# Reading the interface between a minibinder and a DUF547 protein

Let us begin with a tryptophan. It sat on a helix of our target, a DUF547 domain-containing protein from Alphaproteobacteria, among other aromatic side chains, and it faced a minibinder of 63 residues.

The target sequence: MGSAALMTLTPPNLEAAPGKSPQAMWDELLGRYVRPDSNGLNRVDYAAWKANAADMRALDAVVAGLAAIKISSLPKANQFATWANLYNAITIQVVLARFPVKSIRDIKPSLLATGPWKEPRVRVEGKQLSLDDIEHGILRKQWRDPRVHYSVNCASIGCPNLGRRGWRAETLDADLDAAARAFINSPRGVRVVGPQKLRVSSIYQWFKVDFGNNEAGILTHLRRYAAPTLLAQMTNARIMGDDYDWSINATSGS

The starting binder: MITTVNTEGFTEESLMLYLRKILIRELKKLFGKNYYGPYSLKVDKDDETKTVTLEIIPYGYDN

The predicted pose of the binder on its target:
């Protein structure tokens, strides 16, 4: 019950309402539902989100708003941030529609599907796009930057984190490096299983071509971001295998 | 990589299950045991020859 109503009443300008851009709403939803957990893992409170009809509609509005942007007309950093935010928002839509679910892989539109990634999900600049189109046809292809892999979240414990704020052009480069450091220095990214012996996230095997297409290239990428204790185990390391936990990245007890 | 299957003798459901086995087998060859790497899939049915063709292409590499 505020009593600070002295500021002059201007003519109604309902179109100037602040804080409701797609980006602002995306940041608010992420801040509300993304929860830090142990070992640098972020989880999503899908149960609480799904139970909130207003926030379910807000997510739909975020996706529609991002998709309505003439992305191709933006500077490259803005394009990247918009595509990565759109990918992550659509992924949450997909999970929420079927939640509770044990894994995003269980969201399959047909017997020949291995998950939800090939189904058209959004129309941007007249083109119908799937999640695979955004990640592989746009982000990976146009930027050729291995840090793309830290910008997209596939709703799994094994995945690079979904952040508590959306990607933004102004800090993109620093934020991508921070995301790489966070993942690589977590057990989900790299585990030391013996002296100079590593197991790595399956993302490095699946996307080997993005990391120099061999073990040496993968190790070079990892060393760039490894904290000193981990780096000491990489000076002459071998990659012994790879792992990825497909369990849904939901908060506990959700 | 392309595989063609004669559809005679299959029900619709048994054909889809068989095609799924082929898909997963080929994805394992491309991406290993945890076969969720990037690929595109084309499925062409030909009612005259009674065949289905699967084409599996690793996504974004040289094509």
């Amino acid at each position: 019950m505020g009593s600070a109503a002295l500021m002059t009443l201007t003519p109604p300008n309902l179109e100037a309402a602040p804080g409701k851009s797609p980006q602002a709403m995306w940041d608010e939803l992420l801040g509300r539902y993304v929860r830090p957990d142990s070992n640098g893992l972020n989880r999503v409170d899908y149960a609480a989100w799904k139970a909130n009809a207003a926030d379910m509609r807000a997510l739909d509005a975020v996706v529609a708003g991002l998709a309505a942007i003439k992305i191709s007309s933006l500077p490259k950093a803005n394009q990247f941030a918009t595509w990565a935010n759109l990918y992550n928002a659509i992924t949450i839509q997909v999970v929420l529609a079927r939640f509770p679910v044990k894994s995003i892989r269980d969201i399959k539109p047909s017997l020949l599907a291995t998950g939800p990634w090939k189904e058209p999900r959004v129309r941007v600049e007249g083109k119908q796009l799937s999640l695979d189109d955004i990640e592989h046809g746009i982000l990976r292809k146009q930027w050729r930057d291995p840090r793309v892999h830290y910008s997209v979240n596939c709703a799994s414990i094994g995945c690079p984190n979904l952040g508590r704020r959306g990607w933004r052009a102004e800090t993109l480069d620093a934020d991508l490096d921070a995301a790489a450091r966070a993942f690589i220095n977590s057990p989900r990214g790299v585990r030391v299983v013996g002296p100079q012996k590593l197991r790595v996230s399956s993302i490095y095997q699946w996307f080997k071509v993005d990391f120099g297409n061999n073990e040496a290239g993968i190790l070079t990428h990892l060393r760039r971001y490894a904290a000193p204790t981990l780096l000491a185990q990489m000076t002459n390391a071998r990659i012994m295998g790879d792992d990825y936990d497909w369990s849904i990245n939901a908060t506990s007890g959700s | 990589m392309i595989t063609t299957v004669n559809t005679e003798g299959f029900t619709e459901e048994s054909l889809m299950l068989y095609l799924r086995k082929i898909l997963i087998r080929e994805l394992k060859k491309l991406f290993g045991k945890n076969y969720y790497g990037p690929y595109s899939l084309k499925v062409d049915k030909d009612d005259e020859t009674k065949t289905v063709t699967l084409e599996i292409i690793p996504y974004g590499y040289d094509n």

Every structure and every effect on binding here was computed, not measured. Residues numbered up to 63 will be the binder's, and higher numbers the target's.

That tryptophan was W206. At the start, the binder's central loop lay against it through N34, Y36 and P38. The binder's first helix met the target's L111 and L112, and its tail rested on H136 and V209. A script chose the substitutions, and each mutant was built on and compared with the best design so far, the incumbent.

## The central loop and the tail

The mutant with L27→V and Y36→I showed a large loss in predicted affinity. It had no reliable pose to inspect. In the incumbent, helix residue L27 only grazed T114, whereas Y36 lay against R105, T114, W206 and W246. Losing that broad ring seemed the likelier cause, though the substitutions were not separated. The starting design stayed.

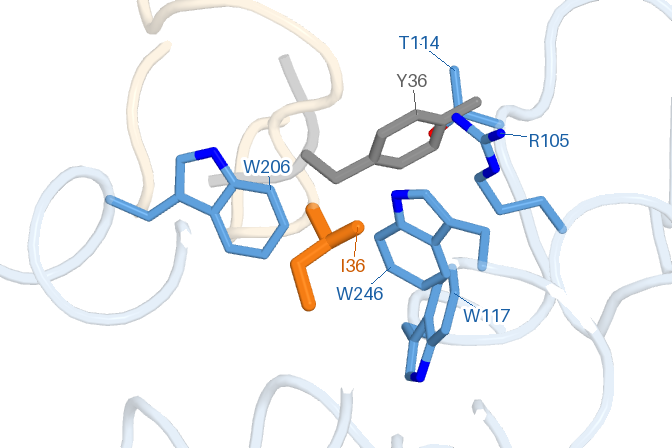
Binder Y36→I beside target R105, T114, W206 and W246, with the old side chain gray, the new one orange and target residues blue. Only one of the repeated predictions is pictured each time, with dashes for its possible hydrogen bonds; the description keeps to bonds found in a majority of the models.

Introducing M16→Q and N34→D raised the predicted affinity. On the helix, Q16 kept L111 but let go of L112. In the loop, D34 still touched W206 and hydrogen-bonded to W246, while bonds to S202 and W206 gave way to a backbone bond with R105. A negative charge may have suited that arginine's neighborhood, but neither substitution could claim the gain alone. Both were carried forward.

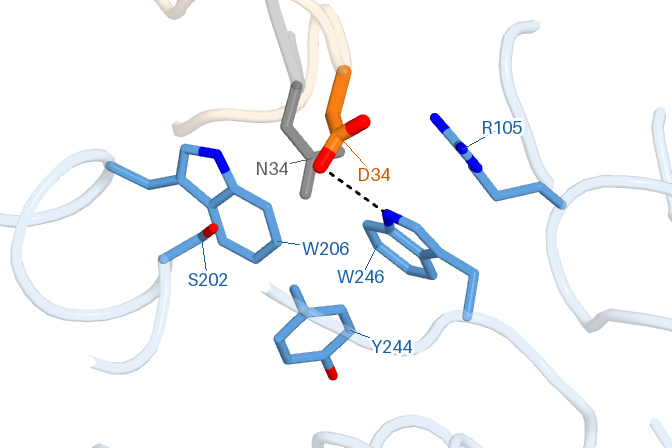
Binder N34→D among target R105, S202, W206 and W246.

Y59→D with Y61→W appeared highly beneficial to modelled binding. These tail tyrosines had leaned on H136 and brushed V209, respectively. Now D59 formed a salt bridge with R140, and W61 lay against D132, H136 and G137, hydrogen-bonding to D133 and, through its backbone, to K141. The binder's Y35 also gained a hydrogen bond to R105. Charge pairing and a larger ring plausibly anchored the tail together, and this mutant became the incumbent.

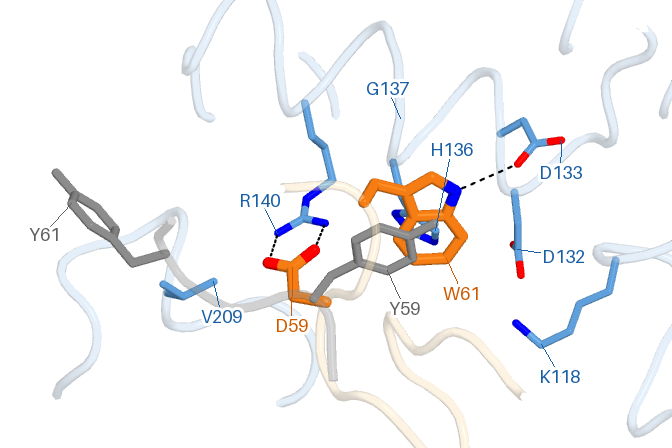
Binder Y59→D and Y61→W near target D132, D133, H136 and R140, with the old binder laid onto the new pose.

Predicted binding after D34→P and Y39→F was far weaker. No dependable complex emerged. Proline restricts the backbone and could not replace the loop aspartate's carboxylate. On the second strand, Y39 had bonded to T114 and held K118, and phenylalanine lacks its hydroxyl. Either change could have mattered, and neither was kept.

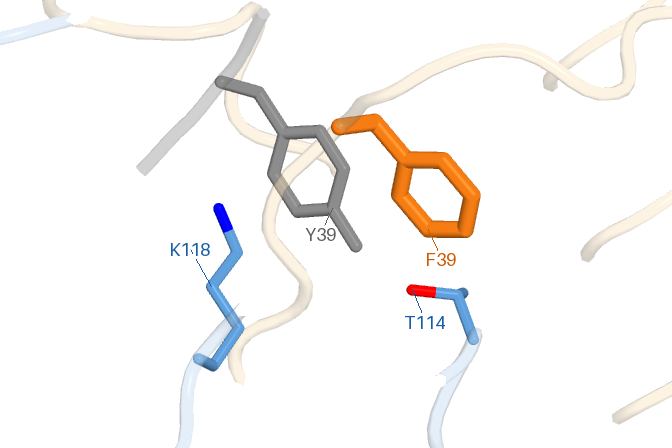
Binder Y39→F beside target T114 and K118.

The computed consequence of Q16→E and W61→Y was weakened binding. Q16 touched both L111 and L112 in the incumbent, but E16 reached only L111. Y61 kept none of the tryptophan's contacts along the H136 helix, suggesting that a ring alone was not enough there. The incumbent stood.

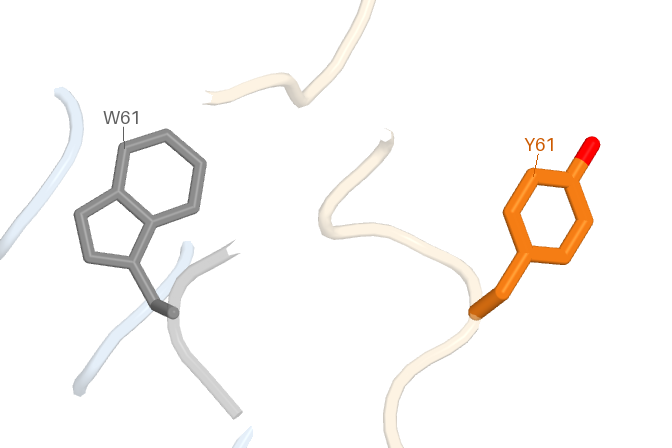
Binder W61→Y, with the old binder laid onto the new pose and no target residue near enough to draw.

## The aromatic patch and the neighboring strand

Set against the target, the mutant with Y36→R and S40→W showed a large predicted loss in affinity. The incumbent's Y36 nestled among W117, W206, F207 and W246. Arginine kept all but F207 and added salt bridges to D132 and E135, while position 40 on the strand went from grazing K118 to lying on H136 and G137. However, D34 lost its bond to W246, Y35 its bond to R105, and W61 moved off D132. The new contacts apparently did not repay the disruption.

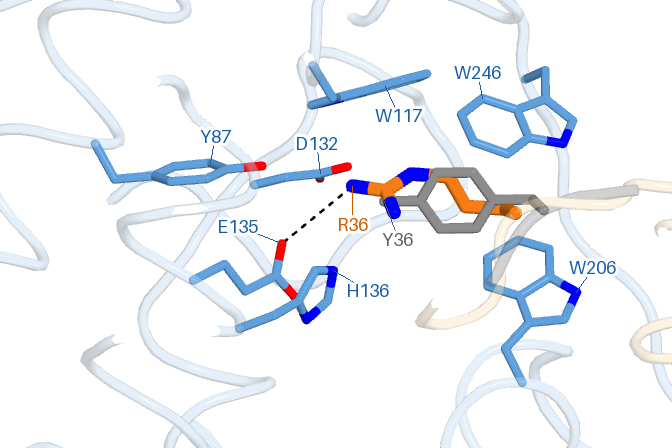
Binder Y36→R among target W117, D132, E135, W206 and W246.

Introducing L27→V and Y39→G sharply lowered the expected affinity. The binder could not be placed with confidence. Glycine removed the ring that had lain on K118 and the hydroxyl available to T114, and it tends to destabilize strands. Still, the helix substitution, also present in the first mutant, could have contributed.

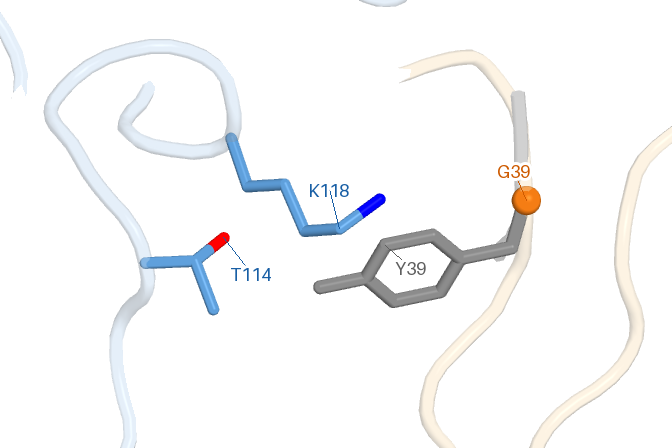
Binder Y39→G next to target T114 and K118.

L27→F with Y39→I appeared strongly detrimental to predicted binding. Again the pose was uncertain. Isoleucine suits a strand, so the missing tyrosine chemistry may have mattered more than backbone preference, although a bulkier residue 27 might also have disturbed the helix.

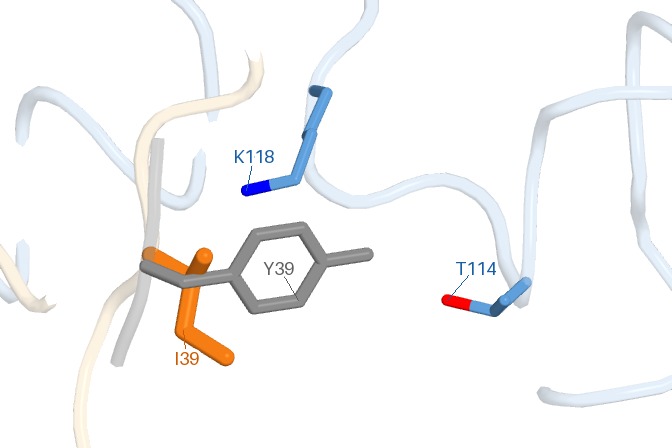
Binder Y39→I by target T114 and K118, with the mutant laid onto the earlier design's pose.

Modelled binding after D34→Y and D62→E was about the same. Y34 kept the backbone bond to R105 and gave up the hydrogen bond to W246, spreading over S202, W206, D243, Y244 and W246. Perhaps that packing compensated. In the tail, D62 had only skimmed K141 and R144, and E62 found no lasting partner. The incumbent kept both aspartates.

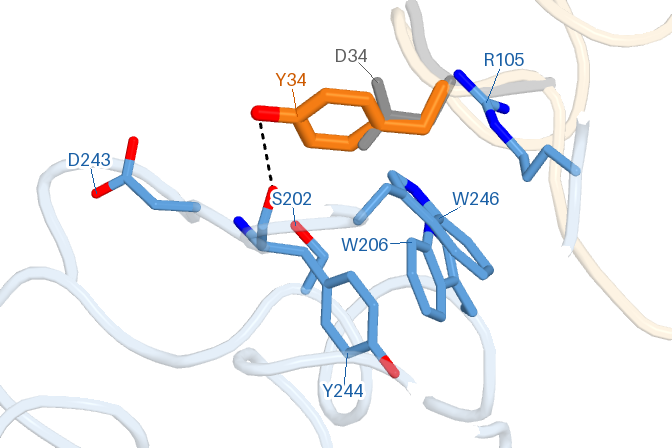
Binder D34→Y among target R105, S202, W206, D243, Y244 and W246.

The predicted consequence of F31→L and D34→A was greatly weakened binding. No trustworthy pose remained. Alanine offered neither aspartate's polar group nor tyrosine's broad surface. Helix residue F31 had made only glancing contact with W206, but it may have supported the binder's own fold.

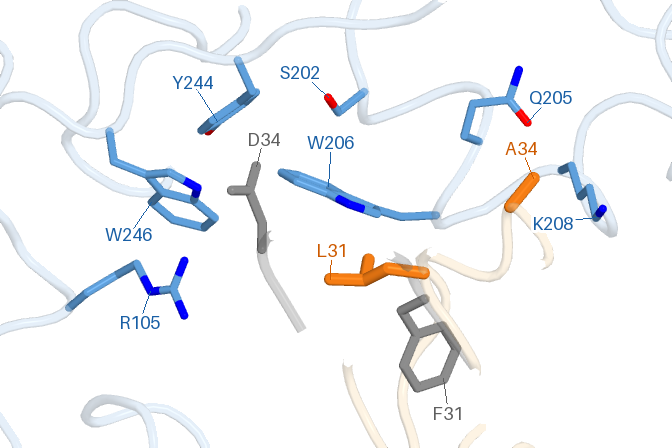
Binder F31→L and D34→A near target R105, W206 and W246, with the mutant laid onto the earlier design's pose.

## The helix and the target's leucine loop

The mutant carrying R20→K and F31→W showed a steep drop in computed affinity. Its placement was unresolved. From the helix, R20 had hydrogen-bonded to the backbone of L111 and A113, despite the like charge of K108 nearby. Lysine keeps the charge but lacks arginine's forked array of donors, and tryptophan at 31 may have crowded its surroundings.

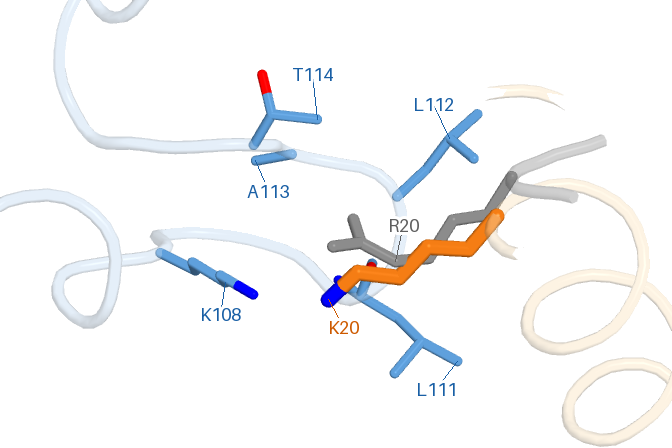
Binder R20→K beside target K108, L111 and A113.

Introducing R20→F and D59→Y greatly lowered the predicted affinity. F20 rested on L112 and T114 without arginine's hydrogen bonds, and Y59 returned to H136 without the R140 salt bridge. The binder's L17 also left L111, and W61 lost D132 and D133. Added packing seemed a poor exchange for those polar links.

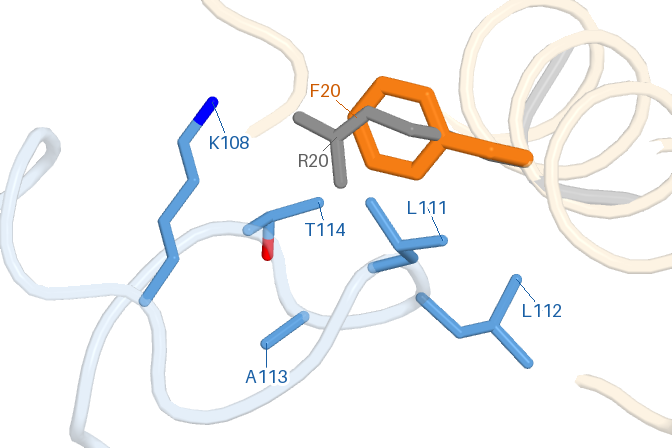
Binder R20→F beside target L111, L112, A113 and T114.

## Around the target's R105 and R140

Y35→Q with D62→Y appeared very harmful to modelled binding. Loop residue Y35 had bonded to R105 and lain against it and T114, whereas glutamine made only faint contacts, as did Y62 in the tail. The whole pose shifted, and D34 lost W206 and W246. The ring at 35 may therefore have helped to seat the loop.

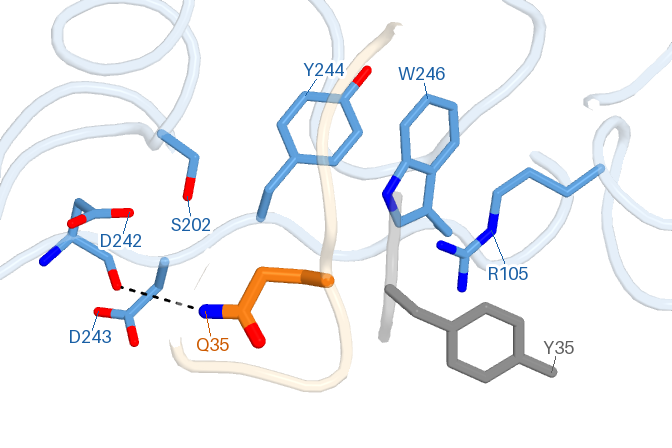
Binder Y35→Q near target R105, Y244 and W246, with the old binder laid onto the new pose.

Expected binding after D59→I and N63→Q was weaker. I59 touched H136 and made a backbone bond to R140, but the salt bridge was gone. Although the previously unengaged last residue now reached V209, W61 slid from D132 and D133 toward R140, R144 and D210. One reading is that D59 had held the tail in register.

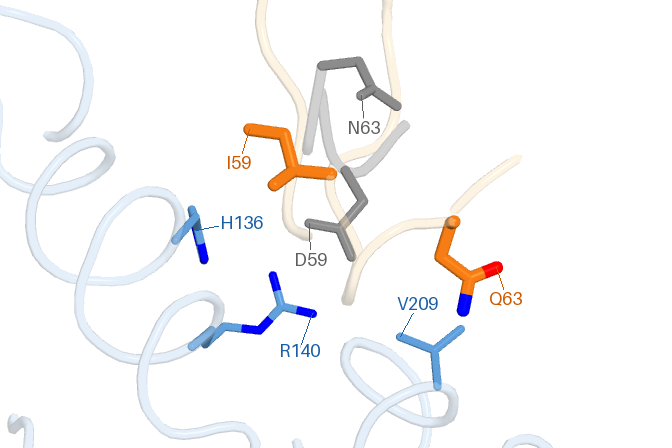
Binder D59→I and N63→Q with target H136, R140 and V209.

The computed consequence of D34→Q and G37→I was much weaker binding. With no credible pose, contacts could not explain it. D34 had engaged R105, W206 and W246, while G37 scarcely met W206. Glycine, however, allows loop conformations that isoleucine resists, so the loop's shape may have suffered.

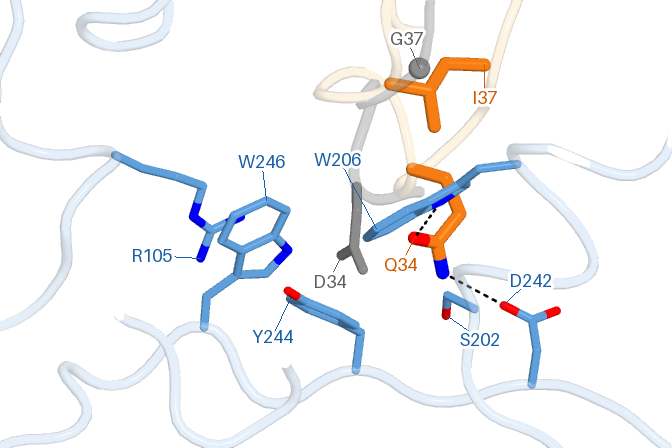
Binder D34→Q and G37→I near target R105, W206 and W246.

## Across the binding face

The mutant with E13→W and R20→I showed a loss in predicted affinity. On the helix, W13 turned a light touch on L111 into packing, and I20 settled on L112. But arginine's bonds to the target backbone vanished, as did the bond from D34 to W246. Even beside leucines, extra hydrophobic surface did not seem to replace them.

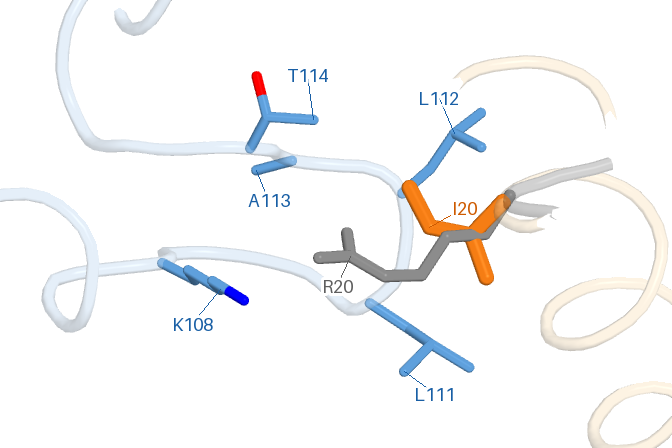
Binder R20→I beside target K108, L111, L112 and A113.

Introducing P38→I and D59→L lowered the modelled affinity greatly. The loop proline had fitted against H136, R140 and F207, while isoleucine kept only H136. L59 lost the salt bridge and found nothing steady instead, and W61 left D132, D133 and G137. Both substitutions removed contacts with R140, which may have loosened loop and tail together.

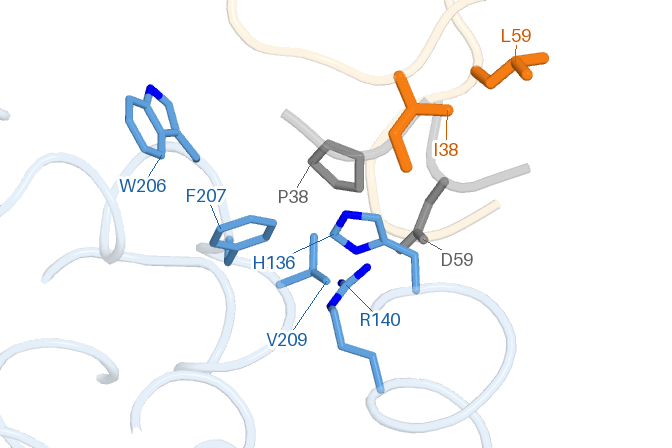
Binder P38→I and D59→L with target H136, R140 and F207.

Y36→M with Y39→K appeared severely detrimental to predicted binding. No convincing complex was found. Flexible chains had replaced the rings facing the W206 patch and K118, and the new lysine may also have been repelled by K118. The incumbent was retained.

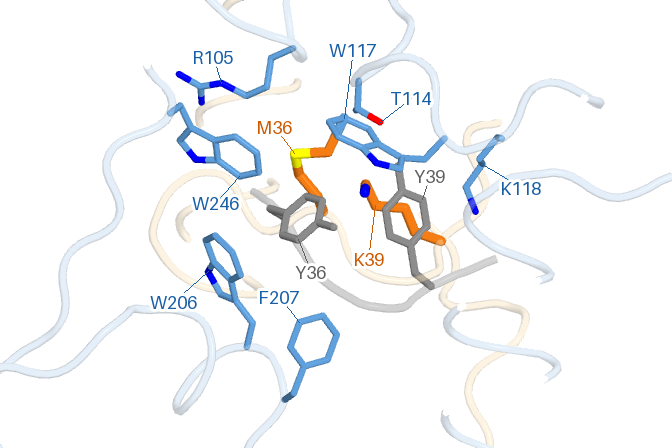
Binder Y36→M and Y39→K among target T114, W117, K118, W206 and W246.

## What the target wants

The best design overall carried M16→Q, N34→D, Y59→D and Y61→W. Its interface was confidently modelled, and it was predicted to bind far better than the start.

Its sequence: MITTVNTEGFTEESLQLYLRKILIRELKKLFGKDYYGPYSLKVDKDDETKTVTLEIIPDGWDN

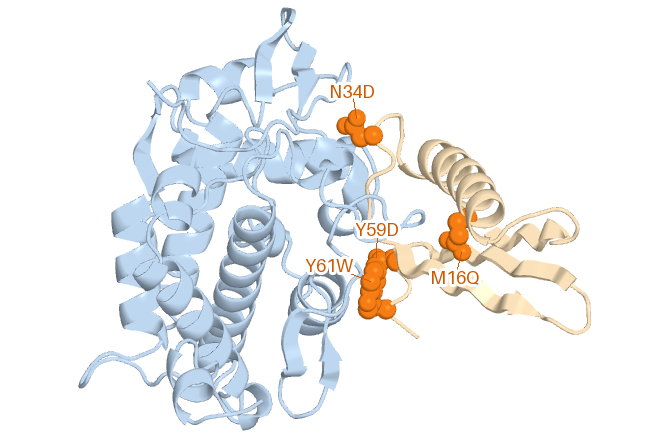
The whole final complex, with the target pale blue, the binder pale orange and side chains that differ from the start as orange spheres.

The predictions favored an aromatic center: tyrosine at binder position 36 for the W206 patch, at 35 for R105 and at 39 for T114 and K118, with G37 and P38 between them. Position 34 accepted aspartate or tyrosine. On the helix, they favored arginine at 20 for the backbone of L111 and A113, with Q16, L17 and L23 covering the target's leucines. In the tail, they favored aspartate at 59 for R140 and tryptophan at 61 along the H136 helix.

They argued against stripping the central tyrosines, replacing R20 or D59 with hydrophobic residues, and adding contacts that displace established ones. Mutants altered at L27 or F31 also fared badly, despite slight contact there. Because the substitutions always came in pairs, each preference for a single position remains an inference.